Mutating a nanobody against a peptidase inhibitor family I36 protein

The starting design is a nanobody that sits against a group of strands and loops in a peptidase inhibitor family I36 protein from Actinophytocola xanthii. Every structure and binding effect described here comes from computation, and none has been measured.

Target sequence: MVSTAAAAPGDATPDARHGVPALLTKQAASAAELRAQLDLQLELFPGGRQTASNEISYGGGQFVVSYAQPGEKQVRAADCPSGWFCFYDRTNYGYPRGRLSDVGVQNLSTWGWENRTESVHNNTSTYVEFLDNNEGFLFCMESRAVSSDVNPWRNQADMVNRGGQHAFC

Starting nanobody: EVQLVESGGGVVQPGGSLRLSCAASGSDFSIERMAWYRQAPGKQRELVALINNLGDIRSADSVKGRFTISRVNAKDTVYLQMNSLRPEDTALYYCYMSTLEDGILDFYWGQGTLVTVSS

Predicted complex (target, then binder):
Amino acid sequence: MVSTAAAAPGDATPDARHGVPALLTKQAASAAELRAQLDLQLELFPGGRQTASNEISYGGGQFVVSYAQPGEKQVRAADCPSGWFCFYDRTNYGYPRGRLSDVGVQNLSTWGWENRTESVHNNTSTYVEFLDNNEGFLFCMESRAVSSDVNPWRNQADMVNRGGQHAFC
Amino acid sequence: EVQLVESGGGVVQPGGSLRLSCAASGSDFSIERMAWYRQAPGKQRELVALINNLGDIRSADSVKGRFTISRVNAKDTVYLQMNSLRPEDTALYYCYMSTLEDGILDFYWGQGTLVTVSS
Repeated sequence: MVSTAAAAPGDATPDARHGVPALLTKQAASAAELRAQLDLQLELFPGGRQTASNEISYGGGQFVVSYAQPGEKQVRAADCPSGWFCFYDRTNYGYPRGRLSDVGVQNLSTWGWENRTESVHNNTSTYVEFLDNNEGFLFCMESRAVSSDVNPWRNQADMVNRGGQHAFC
Repeated sequence: EVQLVESGGGVVQPGGSLRLSCAASGSDFSIERMAWYRQAPGKQRELVALINNLGDIRSADSVKGRFTISRVNAKDTVYLQMNSLRPEDTALYYCYMSTLEDGILDFYWGQGTLVTVSS
């Protein structure tokens, strides 16, 4: 049995998707609202530096979050840069998009991304595991694989583990 | 469209055995991984055992030594042999399969088969 329909982005239903305000999950309606999204991201998760009108980088490029521009389509092609793995707050690769590249275990709460992943593009040369808060296995993405919907694990991933050479899903 | 059919669930006493099976239908898919997950009342669905198309296996620590996953690729079928069953193994057991085609990873689930371990 698969899960019922996932909550829409920005939906404030009783799902446990709540360490971040709805402003950080919605598509901005205007340039002013986009600026408010970026300001709030920087306020709640300090240490980032804005690198584009819709983008904040942490740790000199360790983690990068990108927000949808006003008017962008919710359904899009998987667009993760080569060498990175990306996780999207909506199905069908809808923004906001987080991306990481480092090998090893990383906690998504550092950047406010726990419980937000609904689709994934692993554009790295190795696998990436998606894990719960206790490093419990949820699912794994093979090298160069995409998934437009990680149901039934939507909004459950809290940690990731990118494997090194010679590791398997 | 891939459809998964589980069978083999039932009621057994502690220490007993059951064998679950799950067959996929849908002739055009390359099945990458097959697995069993379970969900007990009030708990989250958890991985029990997983086997990929190369025969590599991952199992939950709680079932190692007692449960054995296997697959027959020619039949697109996965099995779970459950031995030395305990009351805490009581759960709805779901068959899971993933497909990888042209870089697209898709996930499929069965409806679940109930296993009850009680004296």

Residues are numbered sequentially along each chain, without an antibody numbering scheme. In the binder's CDR3, G103 and L105 form backbone hydrogen bonds with target strand residue V146, and the L105 side chain rests on target M141. Binder Y37, Y96, F107 and W109 gather around target W153, while binder L47, L50 and R58 cover target F137. R58 also forms a salt bridge with target E129. In CDR1, R33 pairs with target E142, and its neighbor E32 lies close to the same negative charge.

Each mutant is compared with the parent sequence, meaning the best design up to that point.

Mutant 1. N52I, in CDR2, is computed to be unfavorable. The parent's asparagine only grazes target C169, and with isoleucine the complex cannot be modelled confidently. A small polar side chain may suit this spot better than a branched hydrocarbon, but so light a contact explains little.

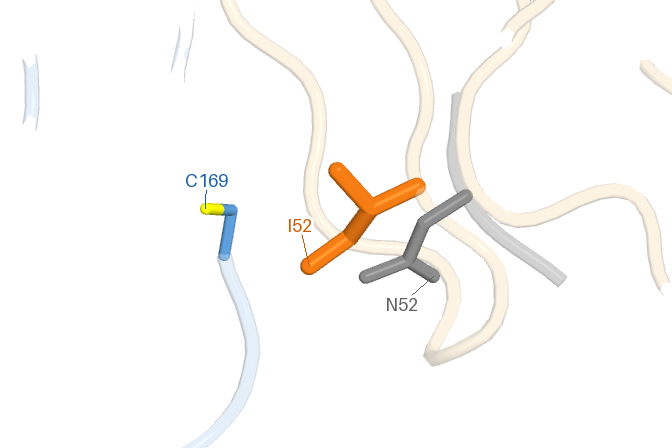
N52I beside target C169, with the old side chain in gray, the new one in orange and the target's residues in blue. The close-ups each come from a single predicted structure, whose polar contacts are dashed; the text follows the consensus of the predictions, so the two can differ.

Mutant 2. Y96W, in CDR3, brings a predicted loss. The tyrosine lies against target W153, whereas the mutant has no reliable placement. Tryptophan is also aromatic, but its larger ring system may not fit among the other binder rings gathered there.

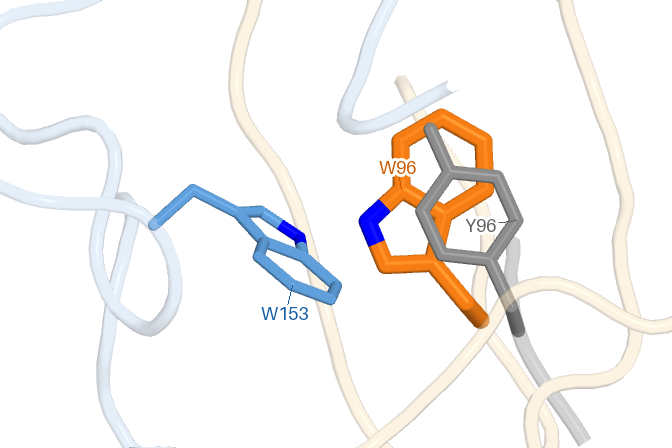
Y96W with target W153.

Mutant 3. For L100I, also in CDR3, the prediction is unfavorable. Leucine leans on target E142, and the binding geometry becomes uncertain with isoleucine. The two are isomers, so shape is the likely issue: isoleucine branches closer to the backbone.

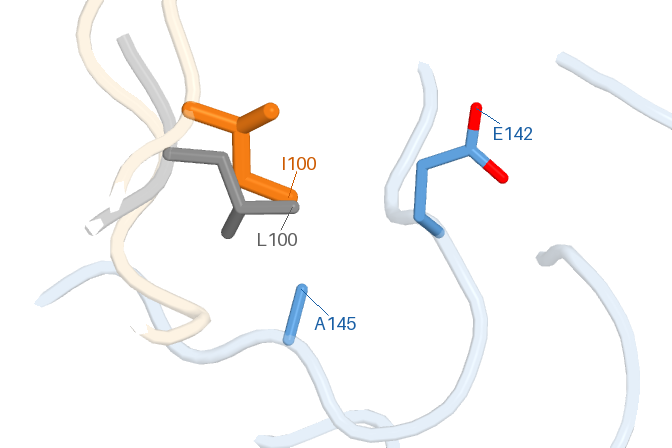
L100I near target E142 and A145.

Mutant 4. L105Y is a predicted loss. This CDR3 leucine touches target M141 with its side chain and bonds to target V146 through its backbone. No trustworthy pose emerges with tyrosine, perhaps because a rigid ring is hard to accommodate beside that backbone pairing.

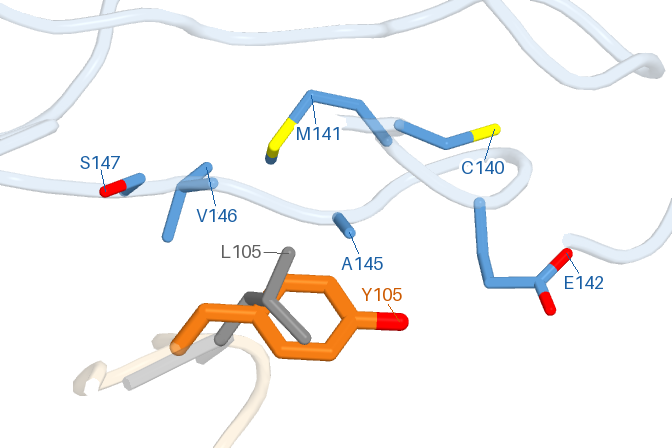
L105Y among target C140, M141, E142, A145, V146 and S147.

Mutant 5. F107V, further along CDR3, is computed to be unfavorable. The phenylalanine nestles against target V150 and W153, and the valine mutant's position on the target is unresolved. Valine is probably too short to fill this hydrophobic patch.

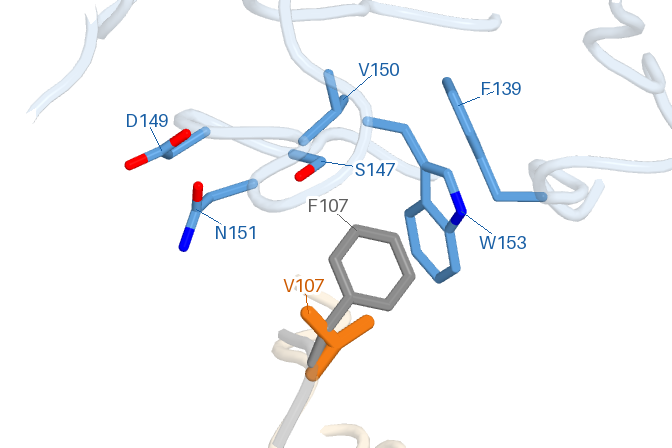
F107V laid onto the earlier design's pose, with target F139, V150, W153 and nearby residues.

Mutant 6. L105F gives a predicted loss. Leucine's contacts with target M141 and V146 again give way to an uncertain pose. Since phenylalanine lacks tyrosine's hydroxyl, the ring itself is the likely difficulty in both mutants.

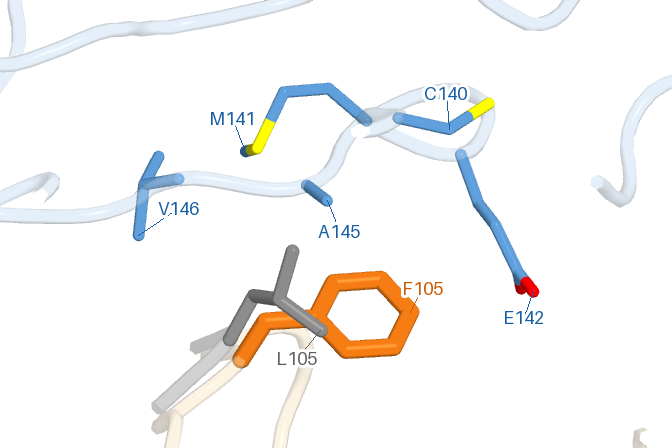
L105F among target C140, M141, E142, A145 and V146.

Mutant 7. L50W, in CDR2, is computed to be favorable. Leucine contacts target F137, while tryptophan keeps that contact and also reaches target C169. Its broad ring plausibly covers nonpolar surface that this parent leaves open. The mutant becomes the parent sequence.

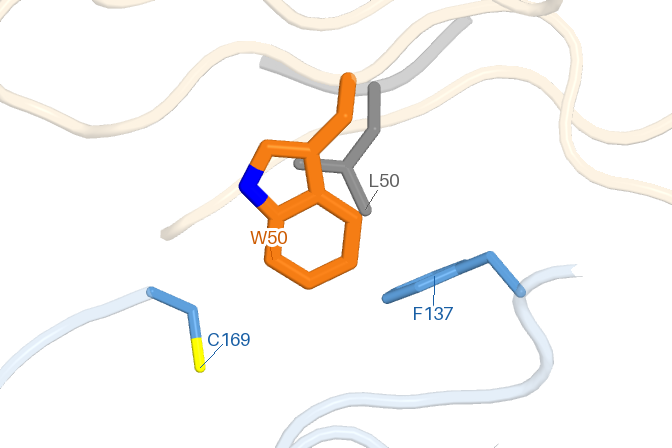
L50W with target F137 and C169.

Mutant 8. F107Y produces a large predicted loss. In this parent the phenylalanine sits against target W153, but the tyrosine version cannot be placed with confidence. The only addition is a hydroxyl, which may be crowded or buried without a hydrogen-bond partner.

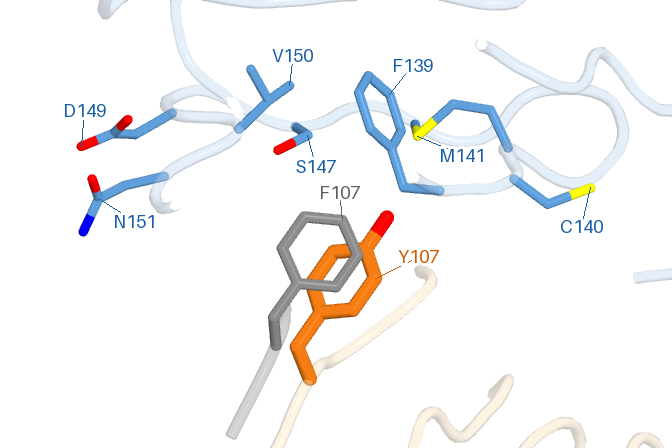
F107Y near target F139, M141, V150 and their neighbors.

Mutant 9. With L105Q comes a predicted gain. Glutamine preserves leucine's contact with target M141 and the backbone pairing with target V146. It adds hydrogen bonds to the backbone of target C140 and E142, and lies against E142 and A145. Elsewhere, binder R58 loses its contact with target F137. A slender, flexible side chain with an amide tip seems able to satisfy backbone groups that leucine cannot, without the bulk of a ring. Q105 joins W50 in the parent sequence.

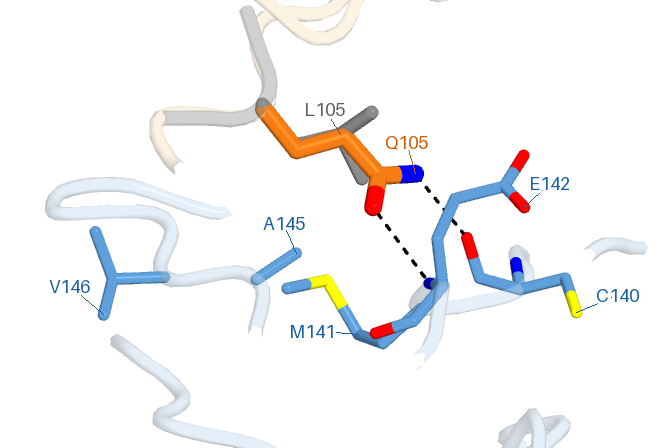
L105Q with target C140, M141, E142, A145 and V146.

Mutant 10. I104T, in CDR3, is computed to be unfavorable. Isoleucine only brushes target V146 in this parent, and threonine does the same. The contacts do not account for the loss.

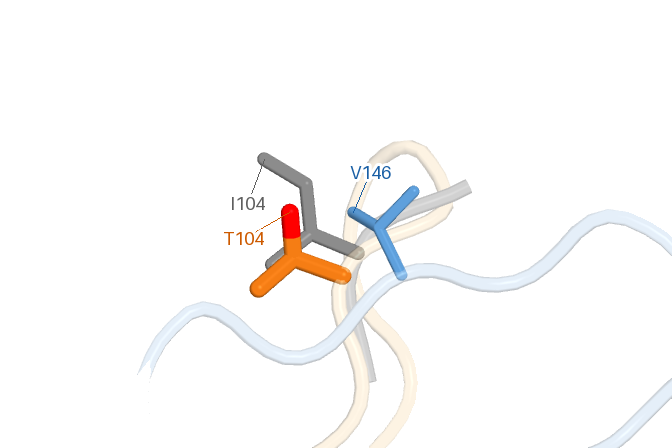
I104T beside target V146.

Mutant 11. F107Y, now on the parent carrying Q105, is computed to be strongly unfavorable. Phenylalanine here contacts target F139 and W153, and tyrosine once more leaves the pose in doubt. The repeat supports the inference that this site needs a wholly nonpolar ring.

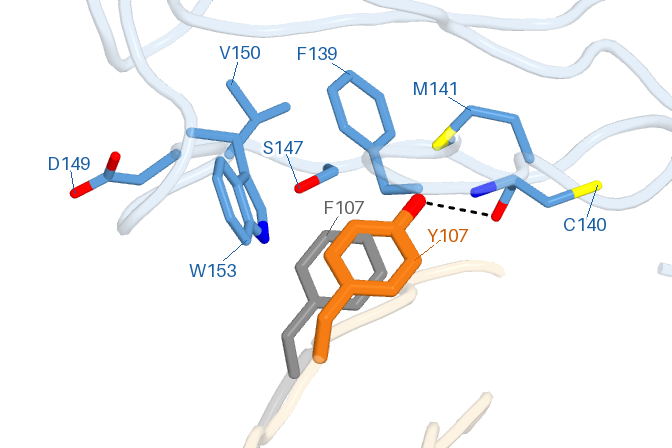
F107Y near target F139, M141, V150, W153 and their neighbors.

Mutant 12. R33Y, in CDR1, yields a predicted gain. Arginine's salt bridge with target E142 disappears. Tyrosine instead settles against target F137, C140 and C169 and hydrogen-bonds to the C140 backbone, which plausibly outweighs the lost charge pair. The whole pose also shifts, so the benefit may not be purely local. Binder Y96 gains a hydrogen bond to target W153, binder F107 trades W153 for target M141, and binder L100 and Q105 lose touch with target A145. Binder E32 is now close to the like charge of target E142, as it was at the start. Y33 is carried forward.

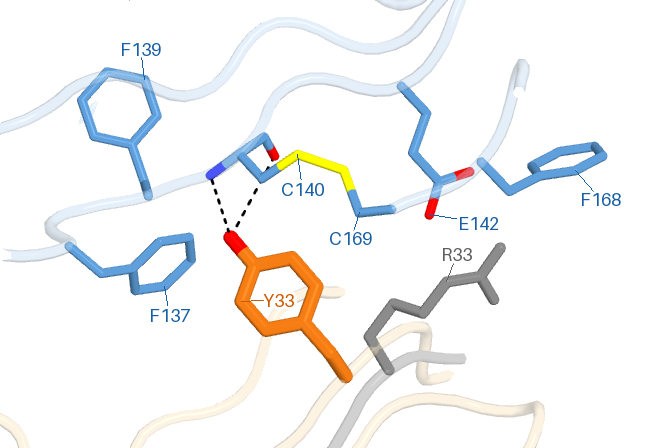
R33Y with target F137, F139, C140, E142, F168 and C169.

Mutant 13. W50L, a return to the original residue, is computed to be about neutral. Leucine retains the contact with target F137 and gives up target C169. Binder Y33 now touches both, which may explain why the larger ring matters less than it did earlier. The parent sequence keeps W50.

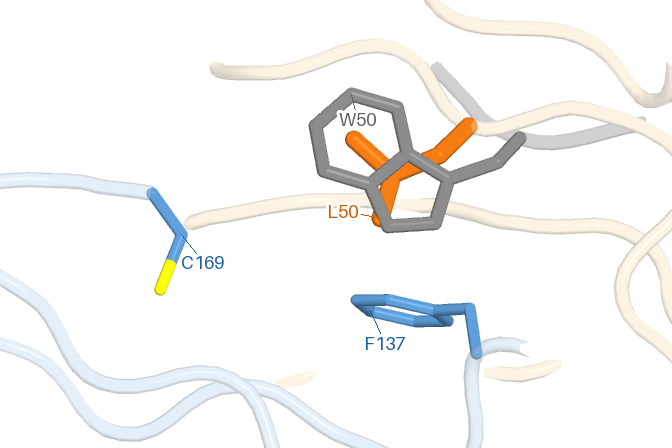
W50L with target F137 and C169.

Mutant 14. I104T, on the parent carrying Y33, makes little predicted difference. Either side chain only skims target V146, although binder Y96 picks up a hydrogen bond to the backbone of target L138. The same mutation was a loss earlier, so its effect appears to depend on the surrounding design. I104 stays.

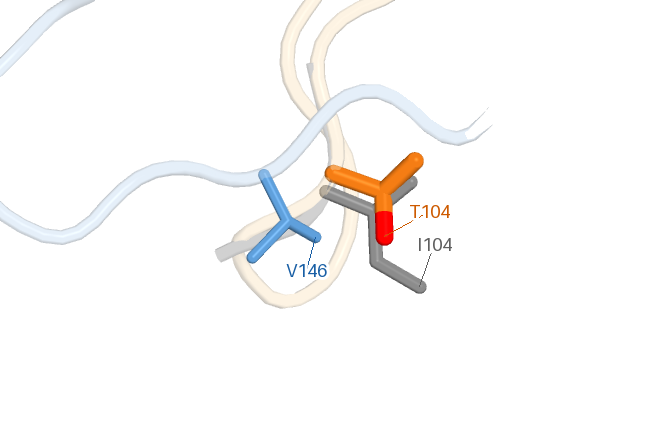
I104T next to target V146.

Mutant 15. E32R, in CDR1, is computed to be favorable. Glutamate presses against target E142, putting like charges together, whereas arginine keeps the contact and forms a salt bridge. Turning repulsion into attraction is the likely reason for the gain. Binder Y96 also bonds to the backbone of target L138, and binder Q105 regains target A145. R32 is retained.

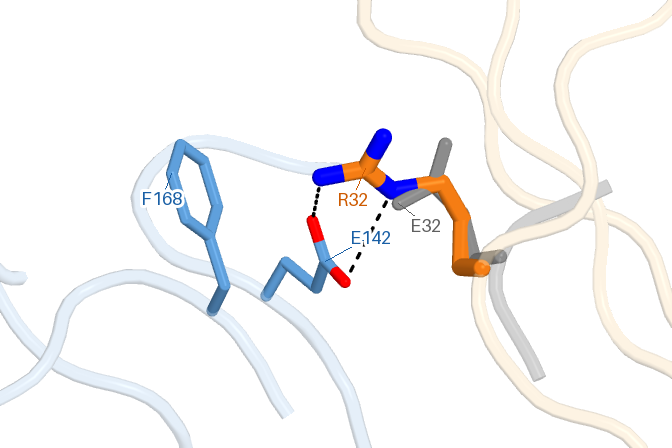
E32R with target E142 and F168.

This last mutant is the best design overall. It carries E32R, R33Y, L50W and L105Q, has a confidently modelled interface, and represents a large predicted gain over the start.

Final nanobody: EVQLVESGGGVVQPGGSLRLSCAASGSDFSIRYMAWYRQAPGKQRELVAWINNLGDIRSADSVKGRFTISRVNAKDTVYLQMNSLRPEDTALYYCYMSTLEDGIQDFYWGQGTLVTVSS

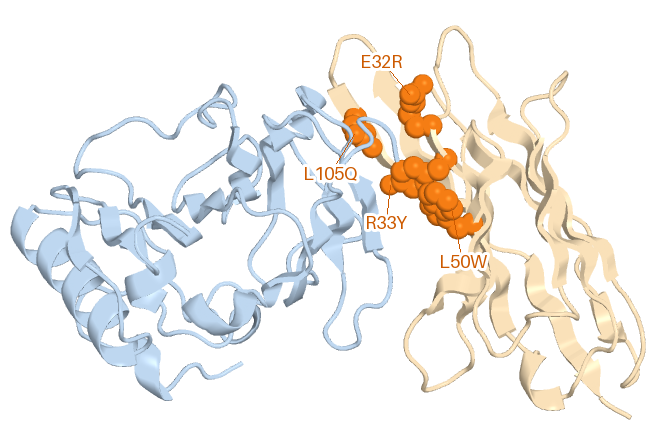
The whole final complex, with the target in pale blue, the binder in pale orange and the side chains that differ from the start as orange spheres.

For this target, the predictions favor a binder that pairs its CDR3 backbone with target V146 and combines nonpolar packing with hydrogen bonds to the target's backbone. At binder position 105 they favor glutamine, which reaches the backbone of target C140 and E142. Position 107 does best with phenylalanine, finally seated against target F139, M141 and V150, and position 96 with tyrosine against target W153. Tyrosine at 33 covers target F137, C140 and C169, after which either tryptophan or leucine serves at 50. Arginine at 32 complements target E142, and N52 ends up hydrogen-bonded to the C169 backbone. Binder Y37, R58 and W109 also contribute contacts but are never varied.

The predictions argue against an acidic residue facing target E142, aromatic rings at binder position 105, valine or tyrosine at 107, tryptophan at 96, and isoleucine at 52 or 100. Threonine at 104 offers no computed advantage.